Biochemist: The target is the FAD-binding domain of NADH-cytochrome b5 reductase 1 from the yeast Lodderomyces elongisporus, an enzyme family that passes electrons from NADH to cytochrome b5. Target sequence: DKFQKFPLISKTQVSHNSAIYRFGLPNPTDTLNLPIGQHISIGTIIDGKEVVRSYTPISLGDQQGHFDLLIKTYENGNISRHVAEKQVGDFVEIRGPKGFFTYT
The binder is a nanobody of 119 residues. Starting sequence: QVQLQESGGGLVQAGGSLRLSCAASGTISSDYVTGWYRQAPGKQREWVAGIFSGFGPYYADFVKGRFTISRDNAKNTVFLQMNSLKPEDTAVYYCNRRTRGLSAADGPWGKGTQVTVSS

In silico complex, binder last:
């Protein structure tokens, strides 16, 4: 499906190269519609080419208002470095499978 | 190019209220994101609140219900209503308004509006 923009609303460092990134949903009662075992993808454009990597949220499936990703940042990892460079308040392009949360 | 003008700051006693405004000039699409940030002397600029069409609002943990961000689309203006102000809220407040694909680190930033909360 298509990429949508979600805001980074919290970043919590859990090791020297790993952090929990919290992303907001439009409304405080919103939940992701992500079935167990499925992934979401973060994407960006690097040197004119789309780069994409998949992640499984660590937040509970009924979590409202946000979702969380645990991301390890690799020196040569395009997406993990892209996300690590974001500040709270910045938006990240994220997509999921059919039925994933979609806003207008 | 979007030009931003912050206003509404001032001196207020602890417990008081202020309403900040961020007026934008130029063409604004519905894809714009607005955030309020603040910077106290000797500290890094920190995010306070954010909103965009159909998404948000969001607040930093330290806000805890004291501030409310809102938008008047007809006037291309975003507001930050600040209640129950504390001395630690003293800072220059900046708005940033940009398309969703851009980082706040890249600007644009205005001159900001000073908020001073006396004890």
């Amino acid at each position: 499906d298509k990429f949508q923009k979600f805001p980074l609303i919290s970043k919590t460092q859990v090791s020297h190269n790993s952090a929990i990134y919290r992303f907001g949903l439009p409304n405080p009662t919103d939940t992701l519609n992500l079935p167990i075992g499925q992934h979401i993808s973060i994407g960006t454009i690097i040197d004119g080419k789309e780069v994409v990597r998949s992640y499984t949220p660590i937040s509970l499936g009924d979590q409202q208002g946000h979702f969380d990703l645990l991301i390890k940042t690799y020196e040569n990892g395009n997406i993990s470095r892209h996300v690590a460079e974001k500040q709270v308040g910045d938006f990240v392009e994220i997509r999921g499978p059919k039925g994933f949360f979609t806003y207008t | 190019q979007v030009q931003l003008q912050e206003s509404g700051g001032g001196l207020v006693q602890a417990g008081g209220s202020l309403r900040l405004s961020c007026a934008a000039s130029g063409t604004i699409s519905s894809d714009y994101v607005t955030g309020w940030y603040r910077q106290a002397p000797g500290k890094q600029r920190e995010w306070v609140a954010g909103i965009f069409s159909g998404f948000g609002p969001y607040y930093a943990d330290f806000v805890k219900g004291r501030f409310t961000i809102s938008r008047d689309n007809a006037k291309n203006t975003v507001f930050l209503q600040m209640n129950s102000l504390k001395p630690e809220d003293t800072a220059v407040y900046y708005c940033n308004r940009r398309t969703r694909g851009l980082s706040a680190a890249d600007g644009p930033w205005g001159k900001g509006t000073q908020v001073t909360v006396s004890s």
Where do the two meet?

Structural biologist: On a patch of the target built from strand residues K5, F6, P7, I9, S10, G24, G89, D90 and F91, and loop residues L25, P26, K86, Q87, V88 and Y103. The nanobody reaches it mainly with CDR2 and CDR3. Numbering is sequential along each chain, not an antibody scheme. The structures and the binding effects alike come from computation; none has been measured.

Biochemist: Start in CDR1 with V33A. The binder's V33 rests against the target's F91. Is this substitution predicted to strengthen or weaken the complex?

Structural biologist: Neither, so V33 stays in the parent sequence. In the model, A33 still touches F91. Probably this spot needs only a small nonpolar side chain, and alanine is enough.

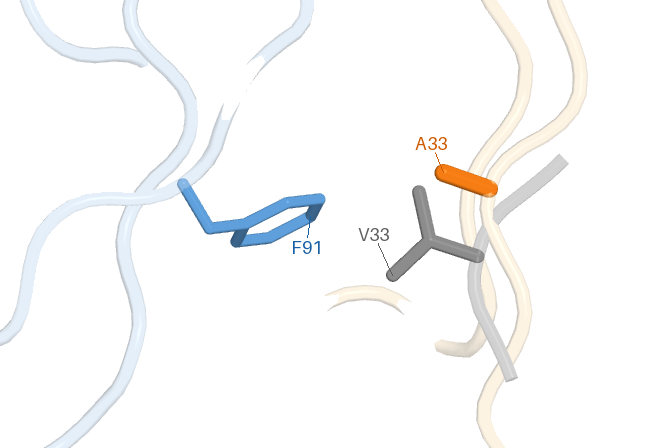
The V33A substitution beside the target's F91, with the old side chain in gray, the new one in orange and the target residue in blue. Dashes in these pictures mark polar contacts in a single prediction; the discussion ignores those that don't recur across predictions.

Biochemist: Next, a pair: Y58F in CDR2 with L102G in CDR3. Y58 lies against the target's P7, I9, G24 and L25, and its side chain hydrogen-bonds to the backbone of L25. L102 has no steady contact. Beneficial, detrimental or neutral?

Structural biologist: Beneficial, by prediction, and both substitutions are carried forward. F58 gives up the hydrogen bond and keeps I9 and G24, while G102 comes loosely near D90. Elsewhere, the side chain of the binder's Y37 now hydrogen-bonds to the backbone of V88. Phenylalanine may suit the nonpolar surface under position 58, but the two changes arrived together, so neither can claim the gain.

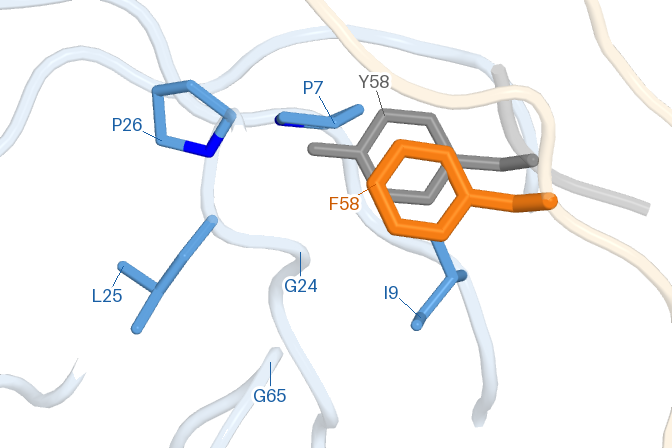
The Y58F substitution with the target's P7, I9, G24, L25, P26 and G65.

Biochemist: Now F52V, also in CDR2. F52 packs against the target's P7, G89 and F91. Does the variant seem to hold the target more tightly?

Structural biologist: Seemingly not; its grip is predicted to loosen, and F52 is kept. V52 still meets F91 but no longer P7 or G89. The Y37 hydrogen bond disappears, and F55 loses P7 and G24. The likely reason is size: valine is smaller than phenylalanine and has no aromatic ring to cover the same surface.

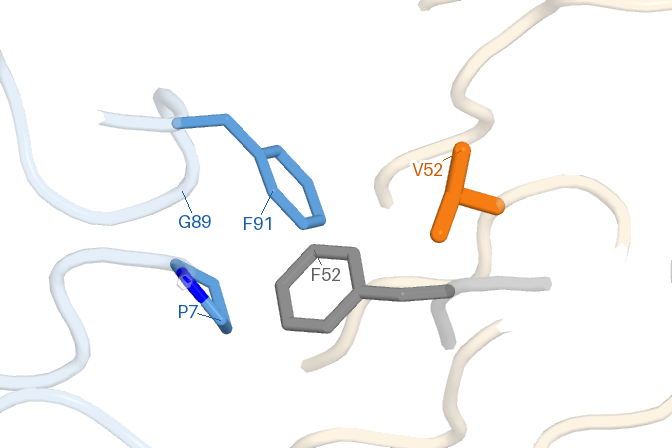
The F52V substitution with the target's P7, G89 and F91.

Biochemist: Back in CDR1, I28T. I28 has no steady contact with the target. Would threonine strengthen or weaken the predicted complex?

Structural biologist: It does neither, and I28 remains. T28 makes no steady contact either. A side chain that isn't at the interface before or after the change would be expected to matter little.

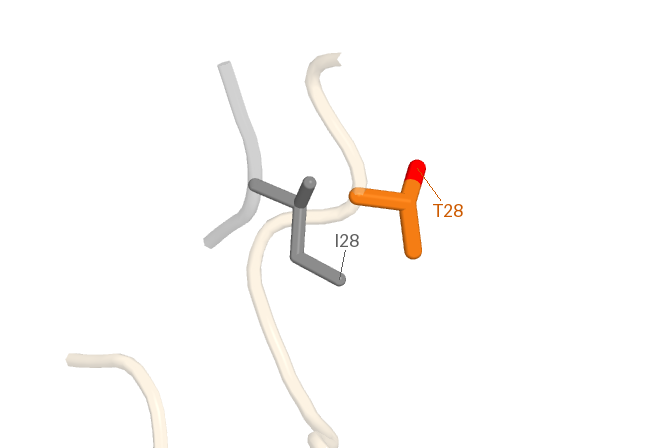
The I28T substitution, with no target residue close enough to be drawn.

Biochemist: Then F55V in CDR2. F55 touches a lot of the target: F6, P7, G24, L25, P26 and F91. Which label fits?

Structural biologist: Detrimental, according to the prediction, so F55 stays. The modelled pose shifts, and V55 is left with Y103 alone. F58 picks up L25 and P26 but loses I9, and the Y37 hydrogen bond goes. Valine is probably too small to replace a phenyl ring that spans so much nonpolar surface.

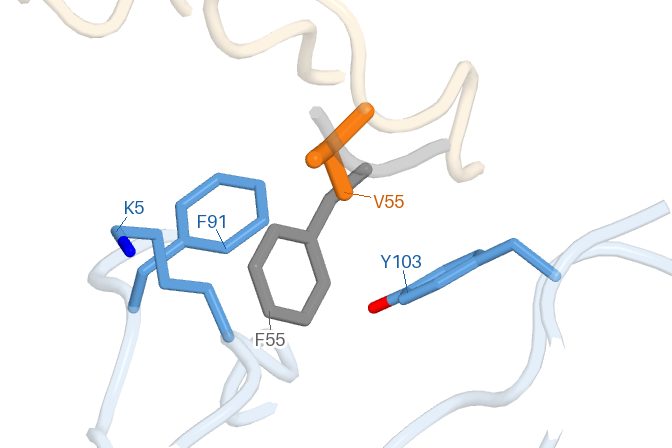
The F55V substitution with the target's K5, F91 and Y103, the old binder laid onto the new pose.

Biochemist: Its neighbor next: G54L. G54 only comes near the target's P26. Does this variant hold on more tightly?

Structural biologist: Seemingly yes, and L54 joins the parent sequence. L54 itself makes only loose approaches, to P26 and T104. F52 now also reaches I9 and V88, though the Y37 hydrogen bond is lost. Leucine adds nonpolar surface at the edge of the site, which may help, but contacts this light don't fully account for the predicted gain.

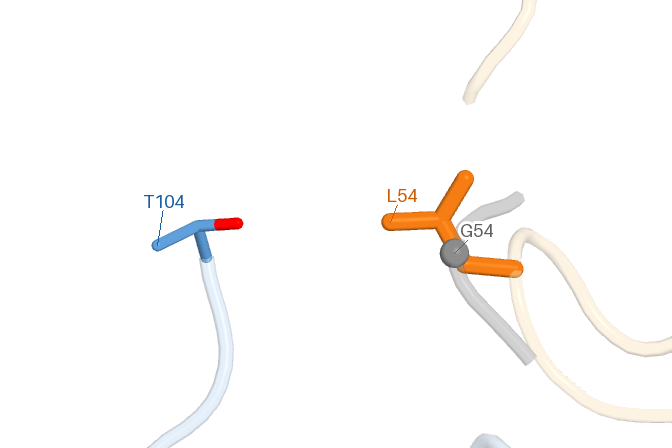
The G54L substitution with the target's T104.

Biochemist: Another pair: F58W with G101Y, the second in CDR3. F58 packs on the target's I9 and G24; G101 has no steady contact. Stronger or weaker?

Structural biologist: Much weaker, as predicted, and both are dropped. Yet W58 gains contacts, touching P7, G24, L25, P26, F91 and Y103 and bonding to the backbone of G24, while Y101 lands on I45. The pose shifts, and F52 loses P7, I9 and V88. Two bulkier side chains may force that rearrangement, though which one does the harm can't be told. The lesson is that more contacts at one position need not mean a better predicted complex.

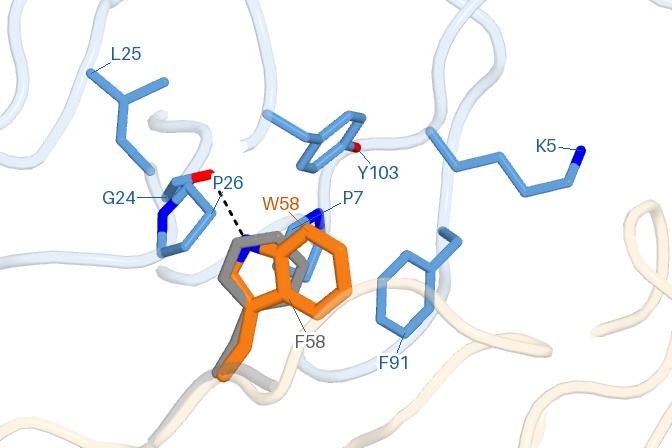
The F58W substitution with the target's K5, P7, G24, L25, P26, F91 and Y103, the old binder laid onto the new pose.

Biochemist: S53N, then. S53 sits loosely near the target's F91. Beneficial, detrimental or neutral?

Structural biologist: Detrimental in the prediction, so S53 is retained. N53 has no steady contact. The Y37 hydrogen bond returns, but F52 loses I9 and V88. Asparagine is larger and still polar, which perhaps fits poorly beside an aromatic residue.

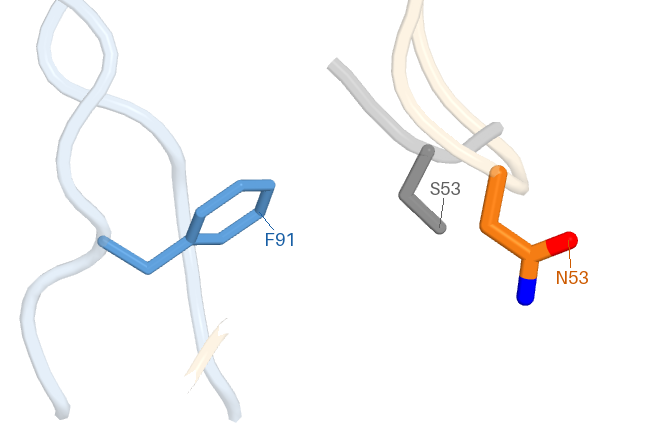
The S53N substitution with the target's F91.

Biochemist: Now F55E together with R100V. F55 packs on the target's P7, G24, L25, P26, F91 and Y103. R100, in CDR3, lies against F91 and hydrogen-bonds to Y103. Is the grip any tighter?

Structural biologist: Seemingly not; it is predicted to loosen severely, and neither change is kept. The modelling gives no trustworthy pose, so there are no new contacts to read. A charged glutamate is a poor match for the nonpolar surface F55 covers, and valine can't make R100's hydrogen bond. The pair doesn't say how the damage divides.

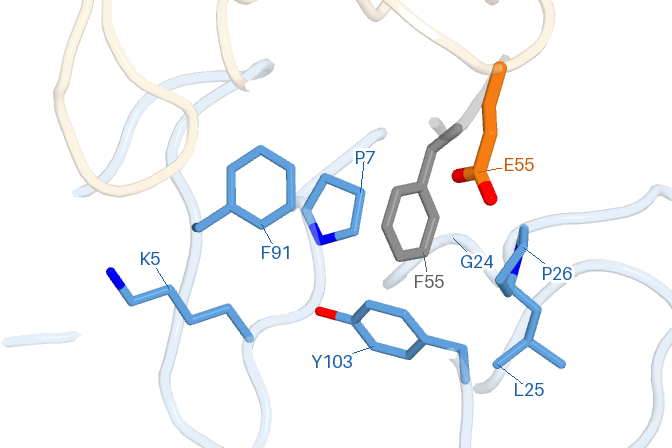
The F55E substitution with the target's K5, P7, G24, L25, P26, F91 and Y103, the variant laid onto the earlier design's pose.

Biochemist: Two in CDR3: G101L and S103D. G101 has no steady contact, and S103 hydrogen-bonds to the target's D90. Do they strengthen or weaken the complex?

Structural biologist: They weaken it, by prediction, and the parent sequence is unchanged. L101 packs on K5. D103 forms a salt bridge with K86 but also sits close to D90, which carries the same negative charge. That repulsion may outweigh the salt bridge, although L101 could share the blame.

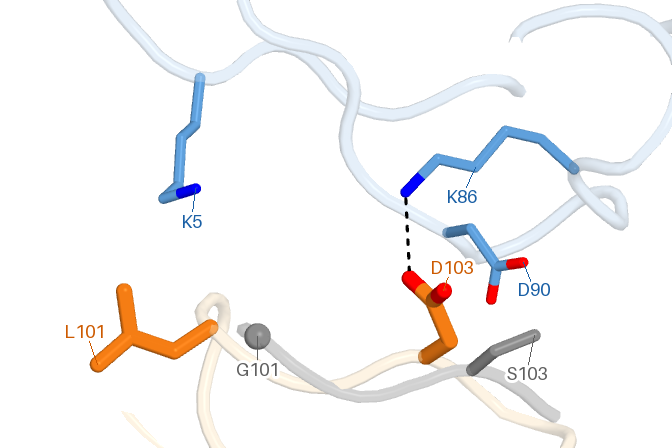
The S103D and G101L substitutions with the target's K5, K86 and D90.

Biochemist: F55Y is a gentler change, adding just a hydroxyl. F55 still covers the target's P7, G24, L25, P26, F91 and Y103. Which label?

Structural biologist: Detrimental, and the predicted loss is large, so F55 stays. Y55 keeps all those contacts except G24, and adds hydrogen bonds to Y103 and to the backbone of K5. On contacts alone, such a drop is unexplained. One inference is that a polar hydroxyl is costly in a mostly nonpolar spot.

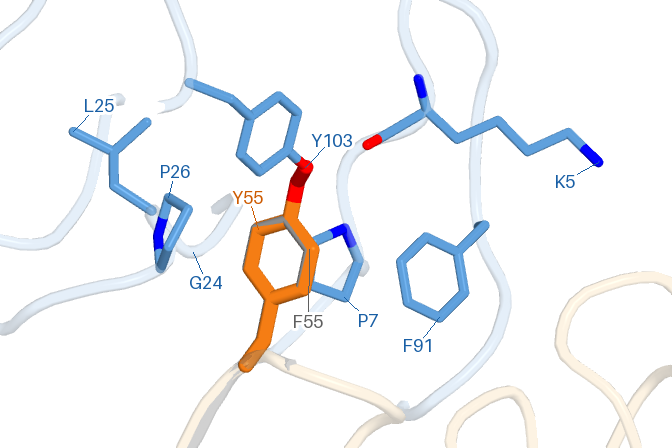
The F55Y substitution with the target's K5, P7, G24, L25, P26, F91 and Y103.

Biochemist: And F58L, where F58 packs on the target's I9 and G24? Does the variant hold more tightly?

Structural biologist: Seemingly not; its predicted grip stays similar, and F58 is kept. L58 touches P7 and I9. W47, a framework residue, gains I9 and G89, while F52 loses I9 and V88, and F55 loses Y103. Leucine is also sizeable and nonpolar, which is probably why it substitutes well here.

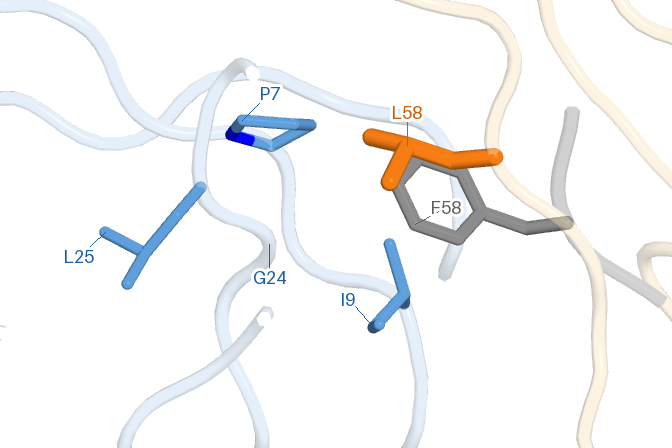
The F58L substitution with the target's P7, I9, G24 and L25.

Biochemist: One position back, P57I. P57 has no steady contact with the target. Stronger or weaker?

Structural biologist: Stronger, the prediction says, and I57 is carried forward. I57 doesn't touch the target either. Around it, W47 gains I9 and G89, and F52 gains D90 while losing I9 and V88. The effect looks indirect, perhaps through the shape of CDR2, but the contacts don't establish that.

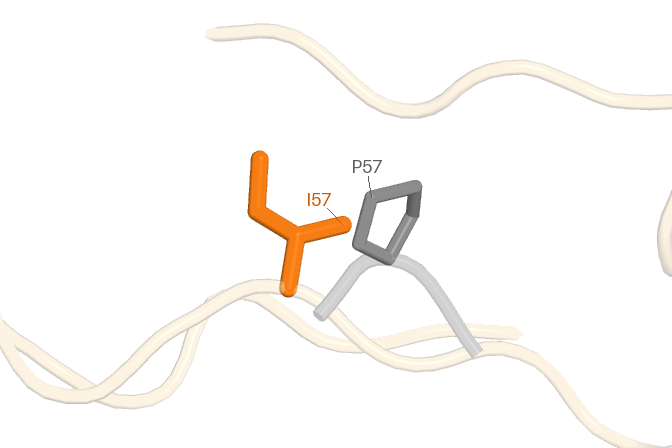
The P57I substitution, with no target residue close enough to be drawn.

Biochemist: G101S, on its own this time. G101 makes only slight contact with the target's K5 and K86. Beneficial, detrimental or neutral?

Structural biologist: Neutral, as modelled, and G101 remains. S101 makes the same slight contacts. Serine is small, so it presumably disturbs little.

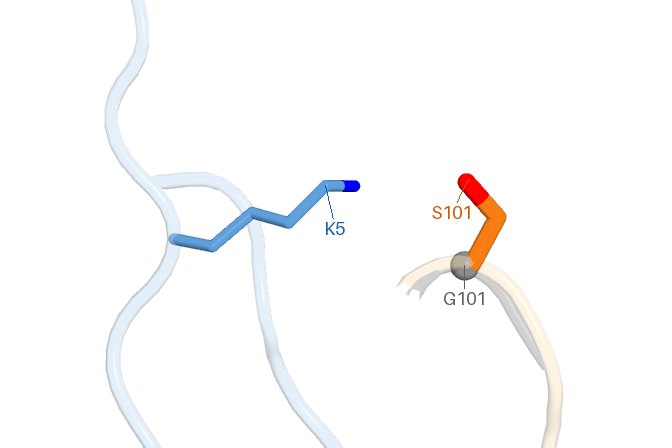
The G101S substitution with the target's K5.

Biochemist: The parent sequence has changed since F55Y was tried, so take it again. F55 now packs on the target's F6, P7, G24, L25, P26, F91 and Y103. Is the tyrosine variant held more tightly here?

Structural biologist: Seemingly not; its grip is again predicted to loosen, and F55 stays. Y55 keeps P7, L25, P26 and F91, and its side chain hydrogen-bonds to the backbone of G24. It loses F6 and Y103, and F52 loses D90. As before, the added hydroxyl seems to cost more than its hydrogen bond returns.

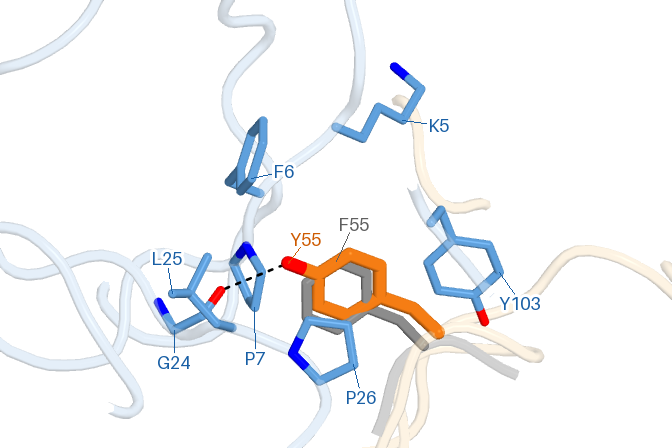
The F55Y substitution in the updated parent sequence, with the target's K5, F6, P7, G24, L25, P26 and Y103.

Biochemist: R98E with S103Q, both in CDR3. R98 hydrogen-bonds to the backbone of the target's G89 and forms a salt bridge with D90. S103 hydrogen-bonds to D90 too. Stronger or weaker?

Structural biologist: Far weaker, by prediction, and both are rejected. No reliable pose emerges. Swapping arginine for glutamate replaces an attraction to D90 with a likely repulsion. S103Q came along with it, so its own effect is unknown.

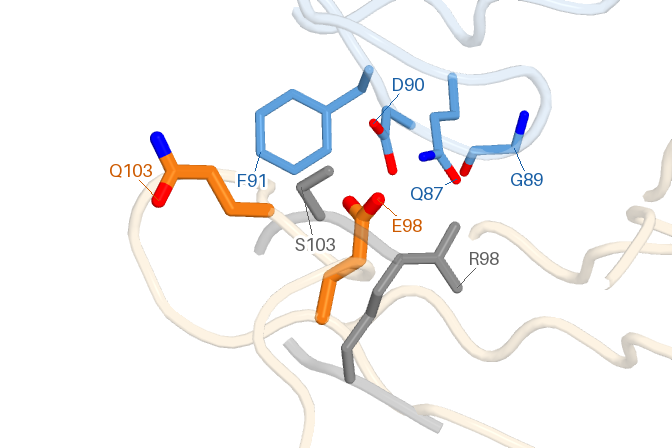
The R98E and S103Q substitutions with the target's Q87, G89, D90 and F91.

Biochemist: F58N. F58 now packs on the target's P7, I9, G24 and L25. Which label fits?

Structural biologist: Detrimental, with a large predicted loss, so F58 stays. Again the model can't place the variant with confidence. Asparagine is smaller and polar, a likely mismatch for a surface that accepts phenylalanine or leucine.

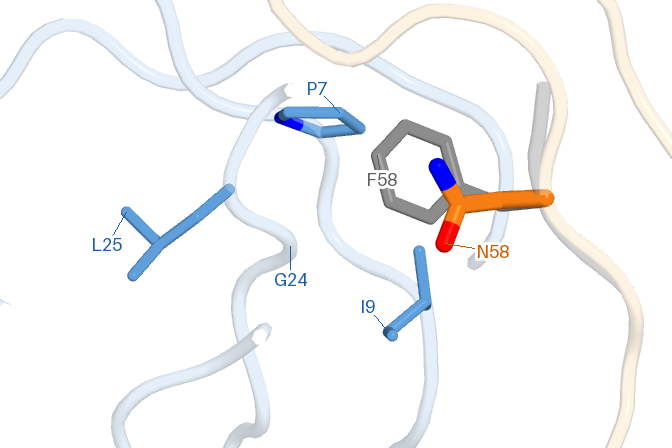
The F58N substitution with the target's P7, I9, G24 and L25, the variant laid onto the earlier design's pose.

Biochemist: And F52V once more, in the updated parent sequence? F52 packs on the target's P7, G89, D90 and F91. Does valine tighten the grip now?

Structural biologist: Seemingly not; the predicted loss is large this time, and F52 is kept. No dependable pose is found, so the new contacts are unknown. The earlier inference still fits: valine is too small to do the work of the aromatic ring.

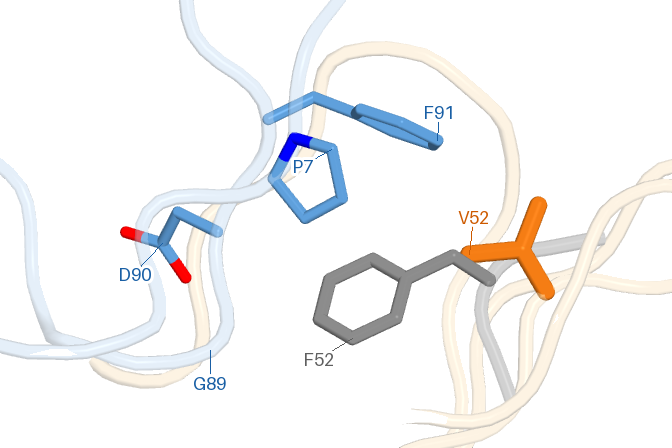
The F52V substitution in the updated parent sequence, with the target's P7, G89, D90 and F91, the variant laid onto the earlier design's pose.

Biochemist: Which sequence is best overall, then?

Structural biologist: The parent sequence as it now stands, carrying Y58F, L102G, G54L and P57I. It is predicted to bind far better than the start, with moderate confidence in the modelled interface. Final sequence: QVQLQESGGGLVQAGGSLRLSCAASGTISSDYVTGWYRQAPGKQREWVAGIFSLFGIFYADFVKGRFTISRDNAKNTVFLQMNSLKPEDTAVYYCNRRTRGGSAADGPWGKGTQVTVSS

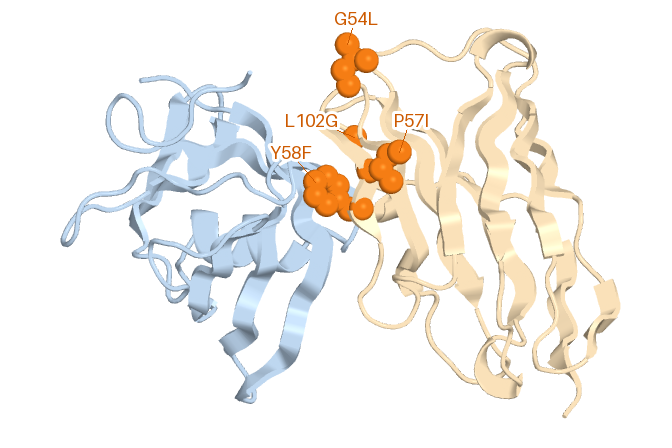
The whole final complex, with the target in pale blue, the binder in pale orange, and the side chains that differ from the start as orange spheres.

Biochemist: So what does this target want from a binder?

Structural biologist: The predictions favor a nonpolar CDR2 surface flanked by a positively charged, hydrogen-bonding CDR3. Position 55 is the most demanding: phenylalanine covers the target from F6 to P26 and reaches F91 and Y103, and valine and tyrosine each weaken the complex. Position 52 also favors phenylalanine, against P7, G89 and F91; valine fails there twice. Position 58 is more tolerant: phenylalanine and leucine score alike, but asparagine fails badly, and tryptophan fails in a pair with G101Y.

Biochemist: And in CDR3?

Structural biologist: D90 on the target is the anchor. R98 pairs with its charge, and S103 and the backbone of A104 hydrogen-bond to it. Negative charge facing D90 is best avoided, though R98E and S103D were each tried only alongside another change. R100 packs on K5 and F91, but its replacement was also tested only in a pair. G101 accepts serine; the larger leucine and tyrosine appear only in pairs that weaken the complex.

Biochemist: What about the edges?

Structural biologist: At position 33, a small nonpolar residue is enough. Position 53 favors serine over asparagine. Leucine at 54 and isoleucine at 57 are both predicted to help, though they touch the target lightly or not at all, so residues beside the main contacts deserve testing too. And contact counts can mislead: tyrosine at 55 gains hydrogen bonds and still comes out worse.